A tyrosine on a loop of the target, a TatD family hydrolase from Clostridium perfringens, offers a binder both a ring to lean on and a hydroxyl for hydrogen bonding. A 92-residue minibinder starts with its strands laid across this tyrosine and its neighbours. All structures and binding changes here come from computation, not experiment.

Target: MKINKTNYIGEVGLDFSNKYIKYKDRQIEIFNYICNIASKENKIMIIHSRKAEKEVLNILIKNNIRNAIMHWYTGPINSIDDFVKNGYYFSINPSMLTSIS

Starting binder: MSIEEIVKKFTEKGFEVLLQEPAGDIYPVANGKLAKILYILNLKKKDKEITVNVVEYEDGKWYVKINRKDGMEIHDISEEELEKLLDKIISQ

Here is the predicted structure of the unmutated complex.
Amino acid sequence: MKINKTNYIGEVGLDFSNKYIKYKDRQIEIFNYICNIASKENKIMIIHSRKAEKEVLNILIKNNIRNAIMHWYTGPINSIDDFVKNGYYFSINPSMLTSIS
Amino acid sequence: MSIEEIVKKFTEKGFEVLLQEPAGDIYPVANGKLAKILYILNLKKKDKEITVNVVEYEDGKWYVKINRKDGMEIHDISEEELEKLLDKIISQ
Repeated sequence: MKINKTNYIGEVGLDFSNKYIKYKDRQIEIFNYICNIASKENKIMIIHSRKAEKEVLNILIKNNIRNAIMHWYTGPINSIDDFVKNGYYFSINPSMLTSIS
Repeated sequence: MSIEEIVKKFTEKGFEVLLQEPAGDIYPVANGKLAKILYILNLKKKDKEITVNVVEYEDGKWYVKINRKDGMEIHDISEEELEKLLDKIISQ
């Protein structure tokens, strides 16, 4: 196993749940800043998202992020295809895949 | 030929391995299949940067993502077709 920790940025992302939605603008500002750094350094991003999946995806695309892993994805199933089409990956519990097999 | 031997062909041409993972919980593009292993490789030259993801699925099929400055290509392929694609990527 070859992992270089300097090739990663995360865990980062957006949480628009009721508890954190009041910080929405600040979250977006910080996430854009981090994505800009990750793009320039070609870092692999480890991403969390809660009720913000479309915004996360839009920011990743806008910043030309090449590699991102959606950590413990709990968002809508119909959004998965949009991330996959952009070449992004997921880290999920294998038991969540039983409906696919 | 193993994925390690294929990766060695990339590294012999100057690609750097950015990530290698056992990919038991990563979803590769297309088919909804779990990946057996994932490599992310990068080649940076004076005016070009190419990032390549190579994934082997559990069923022995392959996923390749090629990222360039102005575009992305994603391929679900066989091992034999992967070697042909590698030659094309390197020659460009």

Each candidate makes replacements in the baseline, the best binder so far, and is compared with it.

Q: What happens to binding when the binder carries L18I, L19I and L38A?

A: It probably deteriorates sharply. On the binder's first two strands, L18 meets target N7, L19 rests on target I44, and L38 on that tyrosine, Y89. The candidate has no reliable pose. Alanine may be too short to reach the ring, but the three effects cannot be separated.

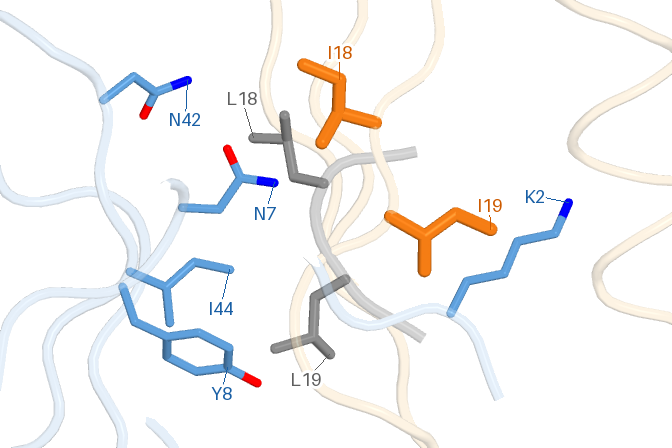
L18I and L19I overlaid near target N7 and I44, with old side chains gray, new ones orange and target residues blue. These views use one predicted model apiece and draw its polar contacts as dashes; the text counts only contacts that most of the models share.

Q: What is the expected affinity change for P22E?

A: A decrease. This first-strand proline has no steady target contact, and the candidate cannot be placed with confidence, so contacts offer no explanation.

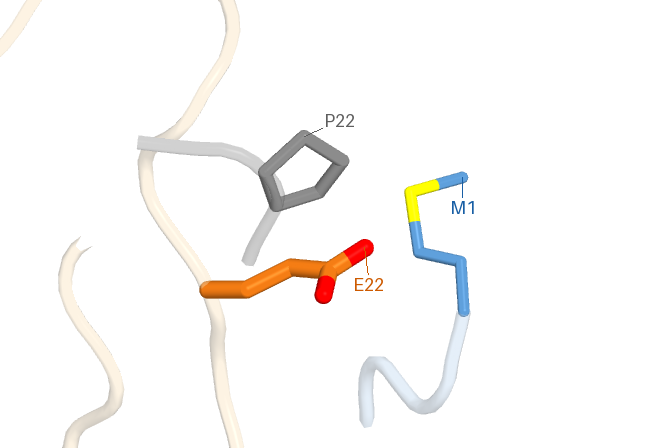
P22E overlaid near target M1.

Q: What is the predicted effect of Y39T on binding?

A: Strongly negative. Binder Y39, on the second strand, makes no lasting contact, yet the pose becomes uncertain. Lying between the contact residues L38 and I40, it probably faces the other way, where its ring may support the binder's fold.

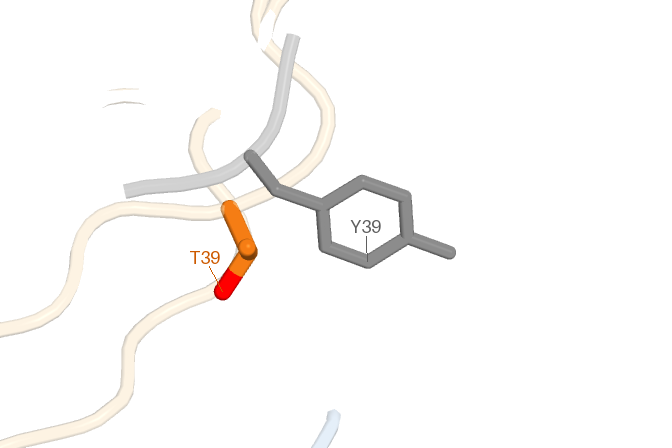
Y39T, with no target residue close enough to draw.

Q: Does combining N42G, N53E and N67I hurt predicted binding?

A: Yes, severely. These binder asparagines sit on successive strands: N42 hydrogen-bonds to the target's own N42, N53 bonds to target N67 and Y89, and N67 lies against target R66. No dependable pose remains. Losing these neutral amides together plausibly spoils the polar fit.

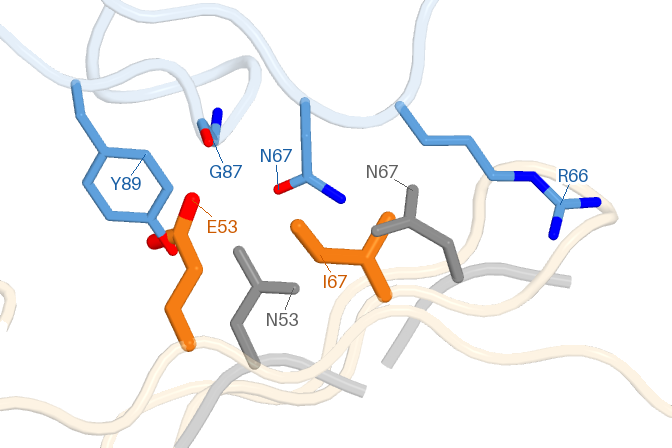
N53E and N67I overlaid near target R66, N67 and Y89.

Q: How does binding respond to Y27M, N53Q and Y63V?

A: It probably weakens greatly. Binder Y27, in a loop, covers target I92, while N53 and fourth-strand Y63 both press on target Y89. The candidate's placement is unresolved. Removing two rings and lengthening an amide could each disturb the fit.

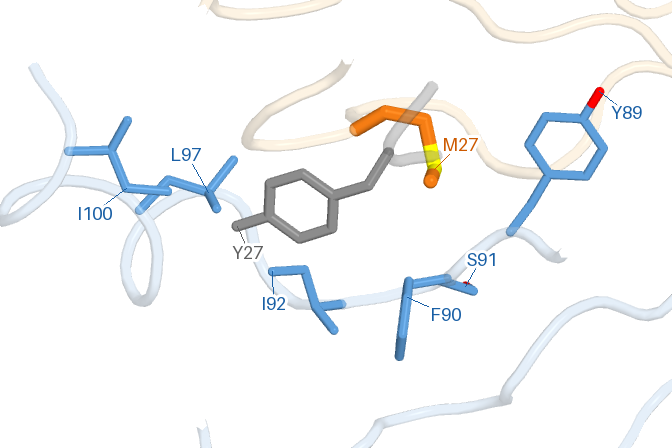
Y27M overlaid near target F90, S91 and I92.

Q: What affinity change is expected from Q20E, K48E and V55A?

A: A large increase, making this the baseline. Binder Q20 only grazes target I3, whereas E20 hydrogen-bonds to target N7 and lies against N7 and I44. Positions 48 and 55, on the third strand, have no steady contact before or after. The gain survives lost contacts elsewhere, including binder K65's bond to target N67. A carboxylate suits asparagine's amide, making E20 a plausible contributor, though it is not tested alone.

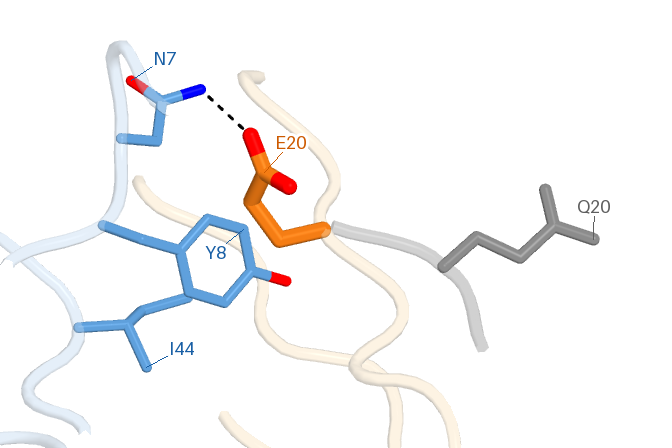
Q20E near target N7, Y8 and I44, with the old binder overlaid on the new pose.

Q: What effect are L18I, D25T and N53A predicted to have?

A: A strongly negative one. Binder position 18 remains peripheral, and loop position 25 goes from brushing target F90, S91 and I92 to brushing I69. A53 cannot keep asparagine's hydrogen bonds to target N67 and Y89, and binder Y63 also loses its bond to Y89. Binder K65 gains bonds to both target residues, apparently without compensating.

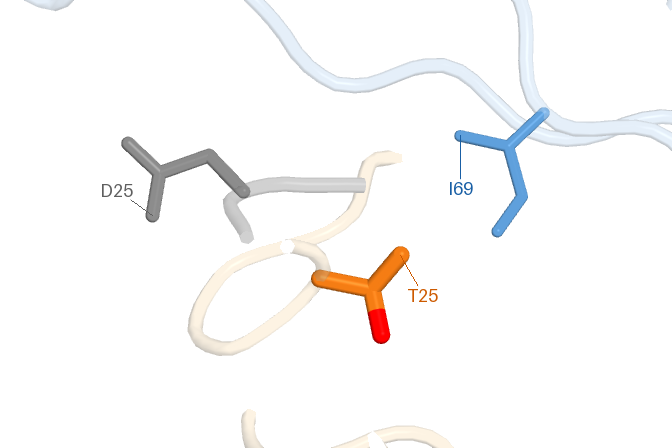
D25T near target I69, with the old binder overlaid on the new pose.

Q: Do E49I, K65E and N67D hurt modelled binding?

A: Yes, badly. Binder E49 and N67 border target R66, and K65 hydrogen-bonds to the backbone of target R66 and G87. No convincing pose emerges. Acids might seem suited to an arginine's neighbourhood, but glutamate cannot donate to backbone carbonyls as lysine can, which may be part of the cost.

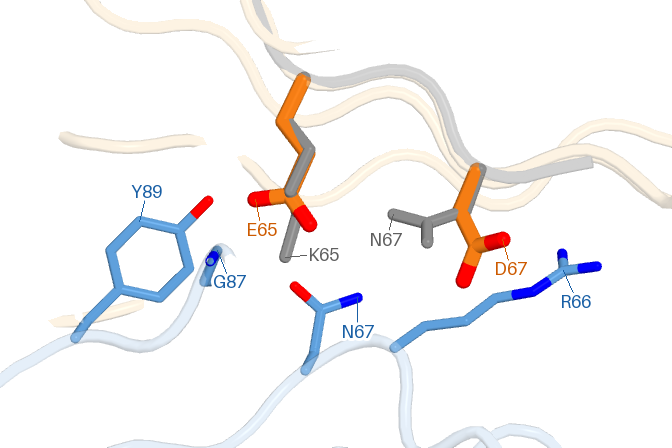
K65E and N67D overlaid near target R66, N67 and G87.

Q: What happens to binding with M72Y?

A: It probably falls steeply. Binder M72, on the fifth strand, rests on N86 in a target helix. Tyrosine keeps that contact and adds a hydrogen bond to the backbone of target K85, while binder R68 gains a backbone bond to target R66. These contacts do not explain the loss.

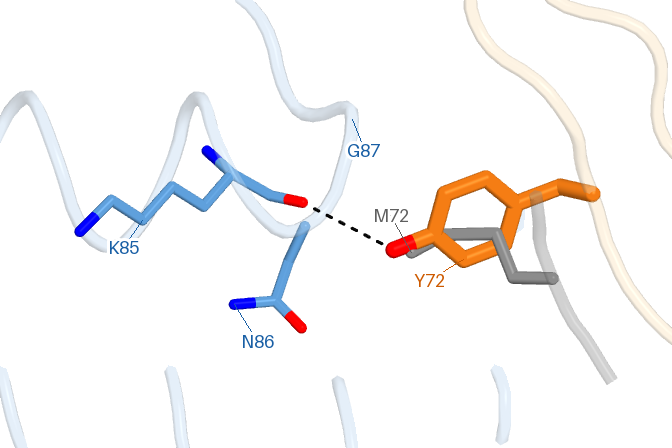
M72Y beside target K85, N86 and G87.

Q: What is the expected affinity change for I40Q?

A: A large decrease. Binder I40 nestles against target I44 and N67, and with glutamine the pose is no longer trustworthy. This single replacement suggests that the spot needs a nonpolar side chain, since burying an amide against isoleucine is costly.

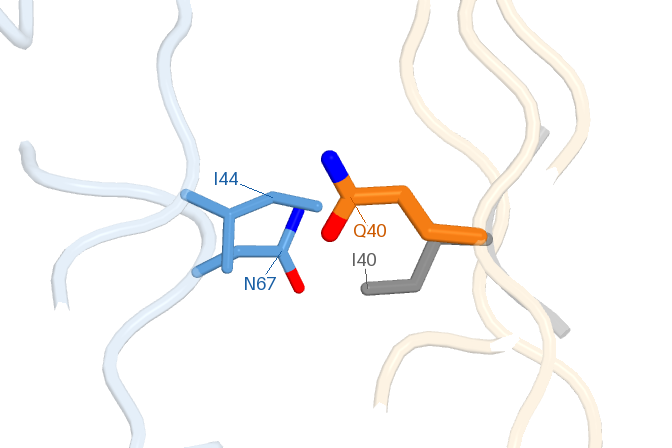
I40Q overlaid near target I44 and N67.

Q: What is the predicted effect of P22E on the current baseline?

A: Positive, and the candidate becomes the baseline. Binder P22 here rests on target I69, while E22 merely skims target Y8. The gains are next door: binder L19 settles on target N7 and I44, and E21 hydrogen-bonds to N7, as E20 gives up its packing. Removing proline may let the strand adjust. The same replacement sets the starting binder back, so its value depends on context.

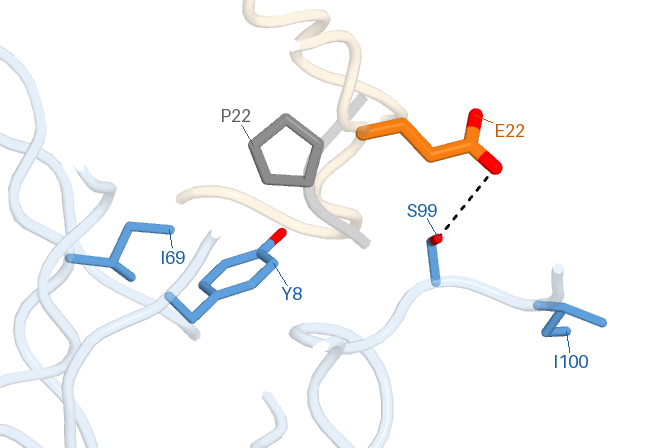
P22E near target Y8 and I69.

Q: Does the combination of E22F, N42D and K69D hurt predicted binding?

A: Yes, greatly. Binder F22 spreads over target Y8, I44 and I69, and D69, in a loop, forms a salt bridge with target R66, which lysine only grazed. However, D42 keeps just part of asparagine's hold on target N42, and the newly gained L19 and E21 contacts disappear, although E20 picks up others. Those losses may outweigh the additions.

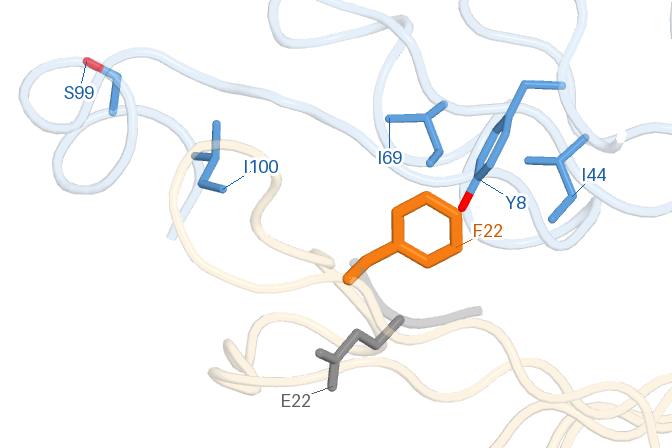
E22F near target Y8, I44 and I69.

Q: How does binding fare with N53R?

A: It probably deteriorates markedly. Binder N53 bridges target N67 and Y89, and arginine leaves no credible pose. This isolated replacement suggests that hydrogen-bonding ability is insufficient without asparagine's compact shape.

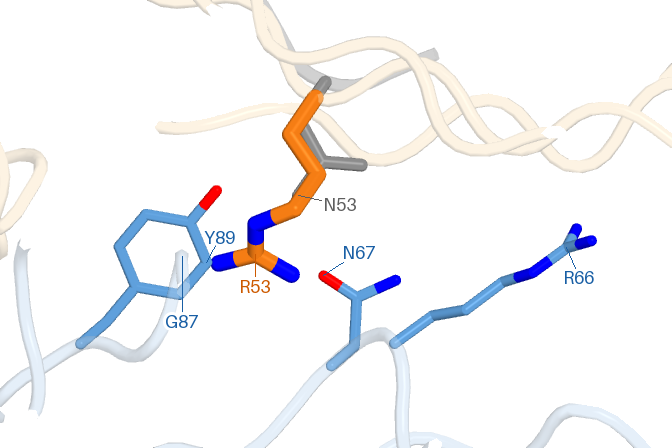
N53R overlaid near target N67 and Y89.

Q: What affinity change is expected from E21P, D25K and N53F?

A: A large decrease. P21 loses glutamate's hydrogen bonds to target N7 and Y8. K25 loses aspartate's backbone pairing with target I92, and F53 trades hydrogen bonds for packing on target I44, N67 and Y89. The pose shifts, and binder Y27's backbone bond to target F90 breaks. New contacts seem a poor substitute for these anchors.

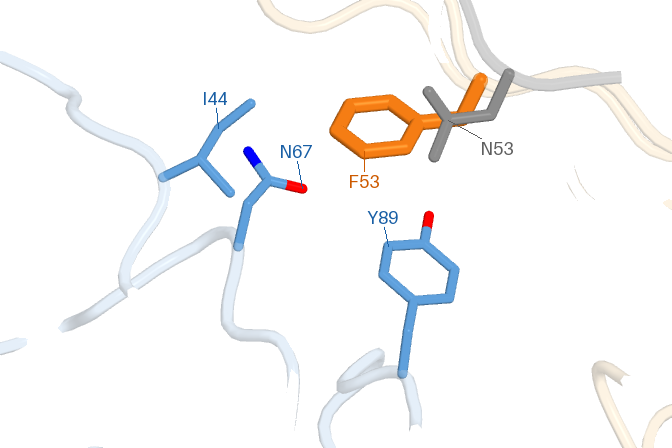
N53F near target I44, N67 and Y89, with the old binder overlaid on the new pose.

Q: What is the predicted effect of E21W, E22L and I74D?

A: Strongly negative. W21 only brushes target Y8, losing glutamate's bonds, while L22 leans on target Y8 and I69. Fifth-strand D74 loses isoleucine's faint touch near target K85. The binder again shifts, releasing L19's packing and Y27's backbone bond. Greasier side chains may pull the first strand out of place, though no replacement is isolated.

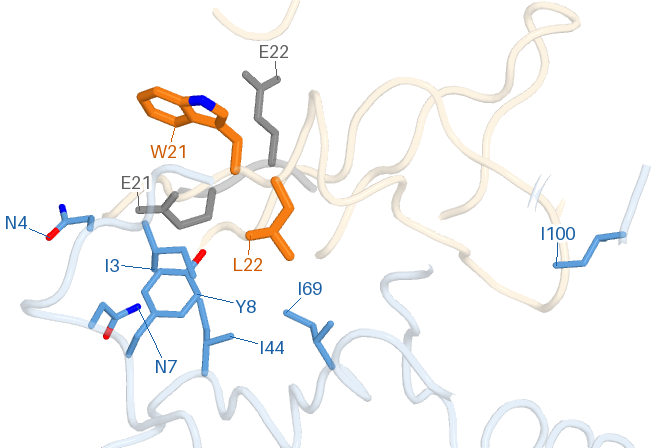
E21W and E22L near target N7, Y8 and I69.

Q: Does K65L hurt modelled binding?

A: Yes, substantially. Binder K65 lies over target G87 and bonds to the backbone there and at R66. With leucine, the pose is uncertain. Like glutamate, leucine lacks a side-chain donor, suggesting that lysine's ammonium tip matters.

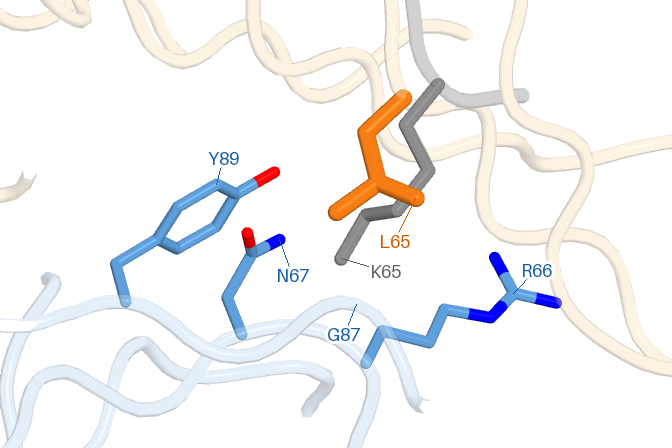
K65L overlaid near target R66 and G87.

The best design overall carries Q20E, P22E, K48E and V55A. It has a confidently modelled interface and is predicted to bind far better than the starting binder.

Final binder: MSIEEIVKKFTEKGFEVLLEEEAGDIYPVANGKLAKILYILNLKKKDEEITVNVAEYEDGKWYVKINRKDGMEIHDISEEELEKLLDKIISQ

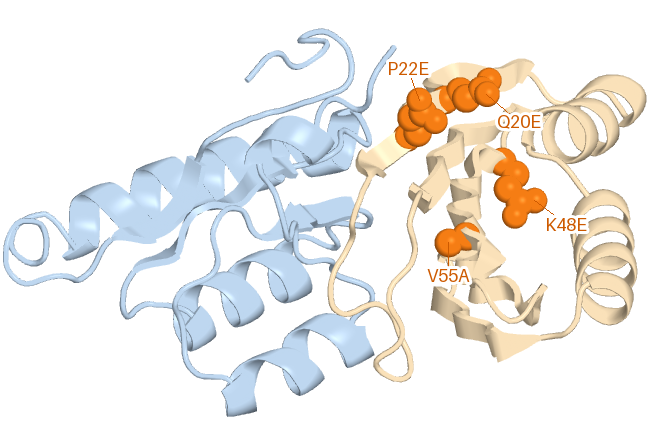
The final complex, with the target pale blue, the binder pale orange and side chains that differ from the start as orange spheres.

For this target, the predictions favor a compact amide at binder position 53 to bridge target N67 and Y89, a nonpolar residue at 40 against target I44, and lysine at 65 for the backbone of target R66 and G87. Single replacements support all three. The modelled interface also uses binder L38 and Y63 around target Y89, polar N42 and T51 near target N42 and R66, and the backbone of D25 and Y27 along target I92 and F90. Near target N7 and Y8, the favored arrangement is leucine at binder position 19 followed by glutamates at 20 through 22, with E21 supplying the hydrogen bonds.

The predictions argue against tyrosine in place of binder M72, and against trimming binder Y39 to threonine merely because it misses the target. They also discourage adding hydrophobic bulk at binder positions 21, 22 and 53 at the expense of well-placed hydrogen bonds, though that evidence comes from combined replacements.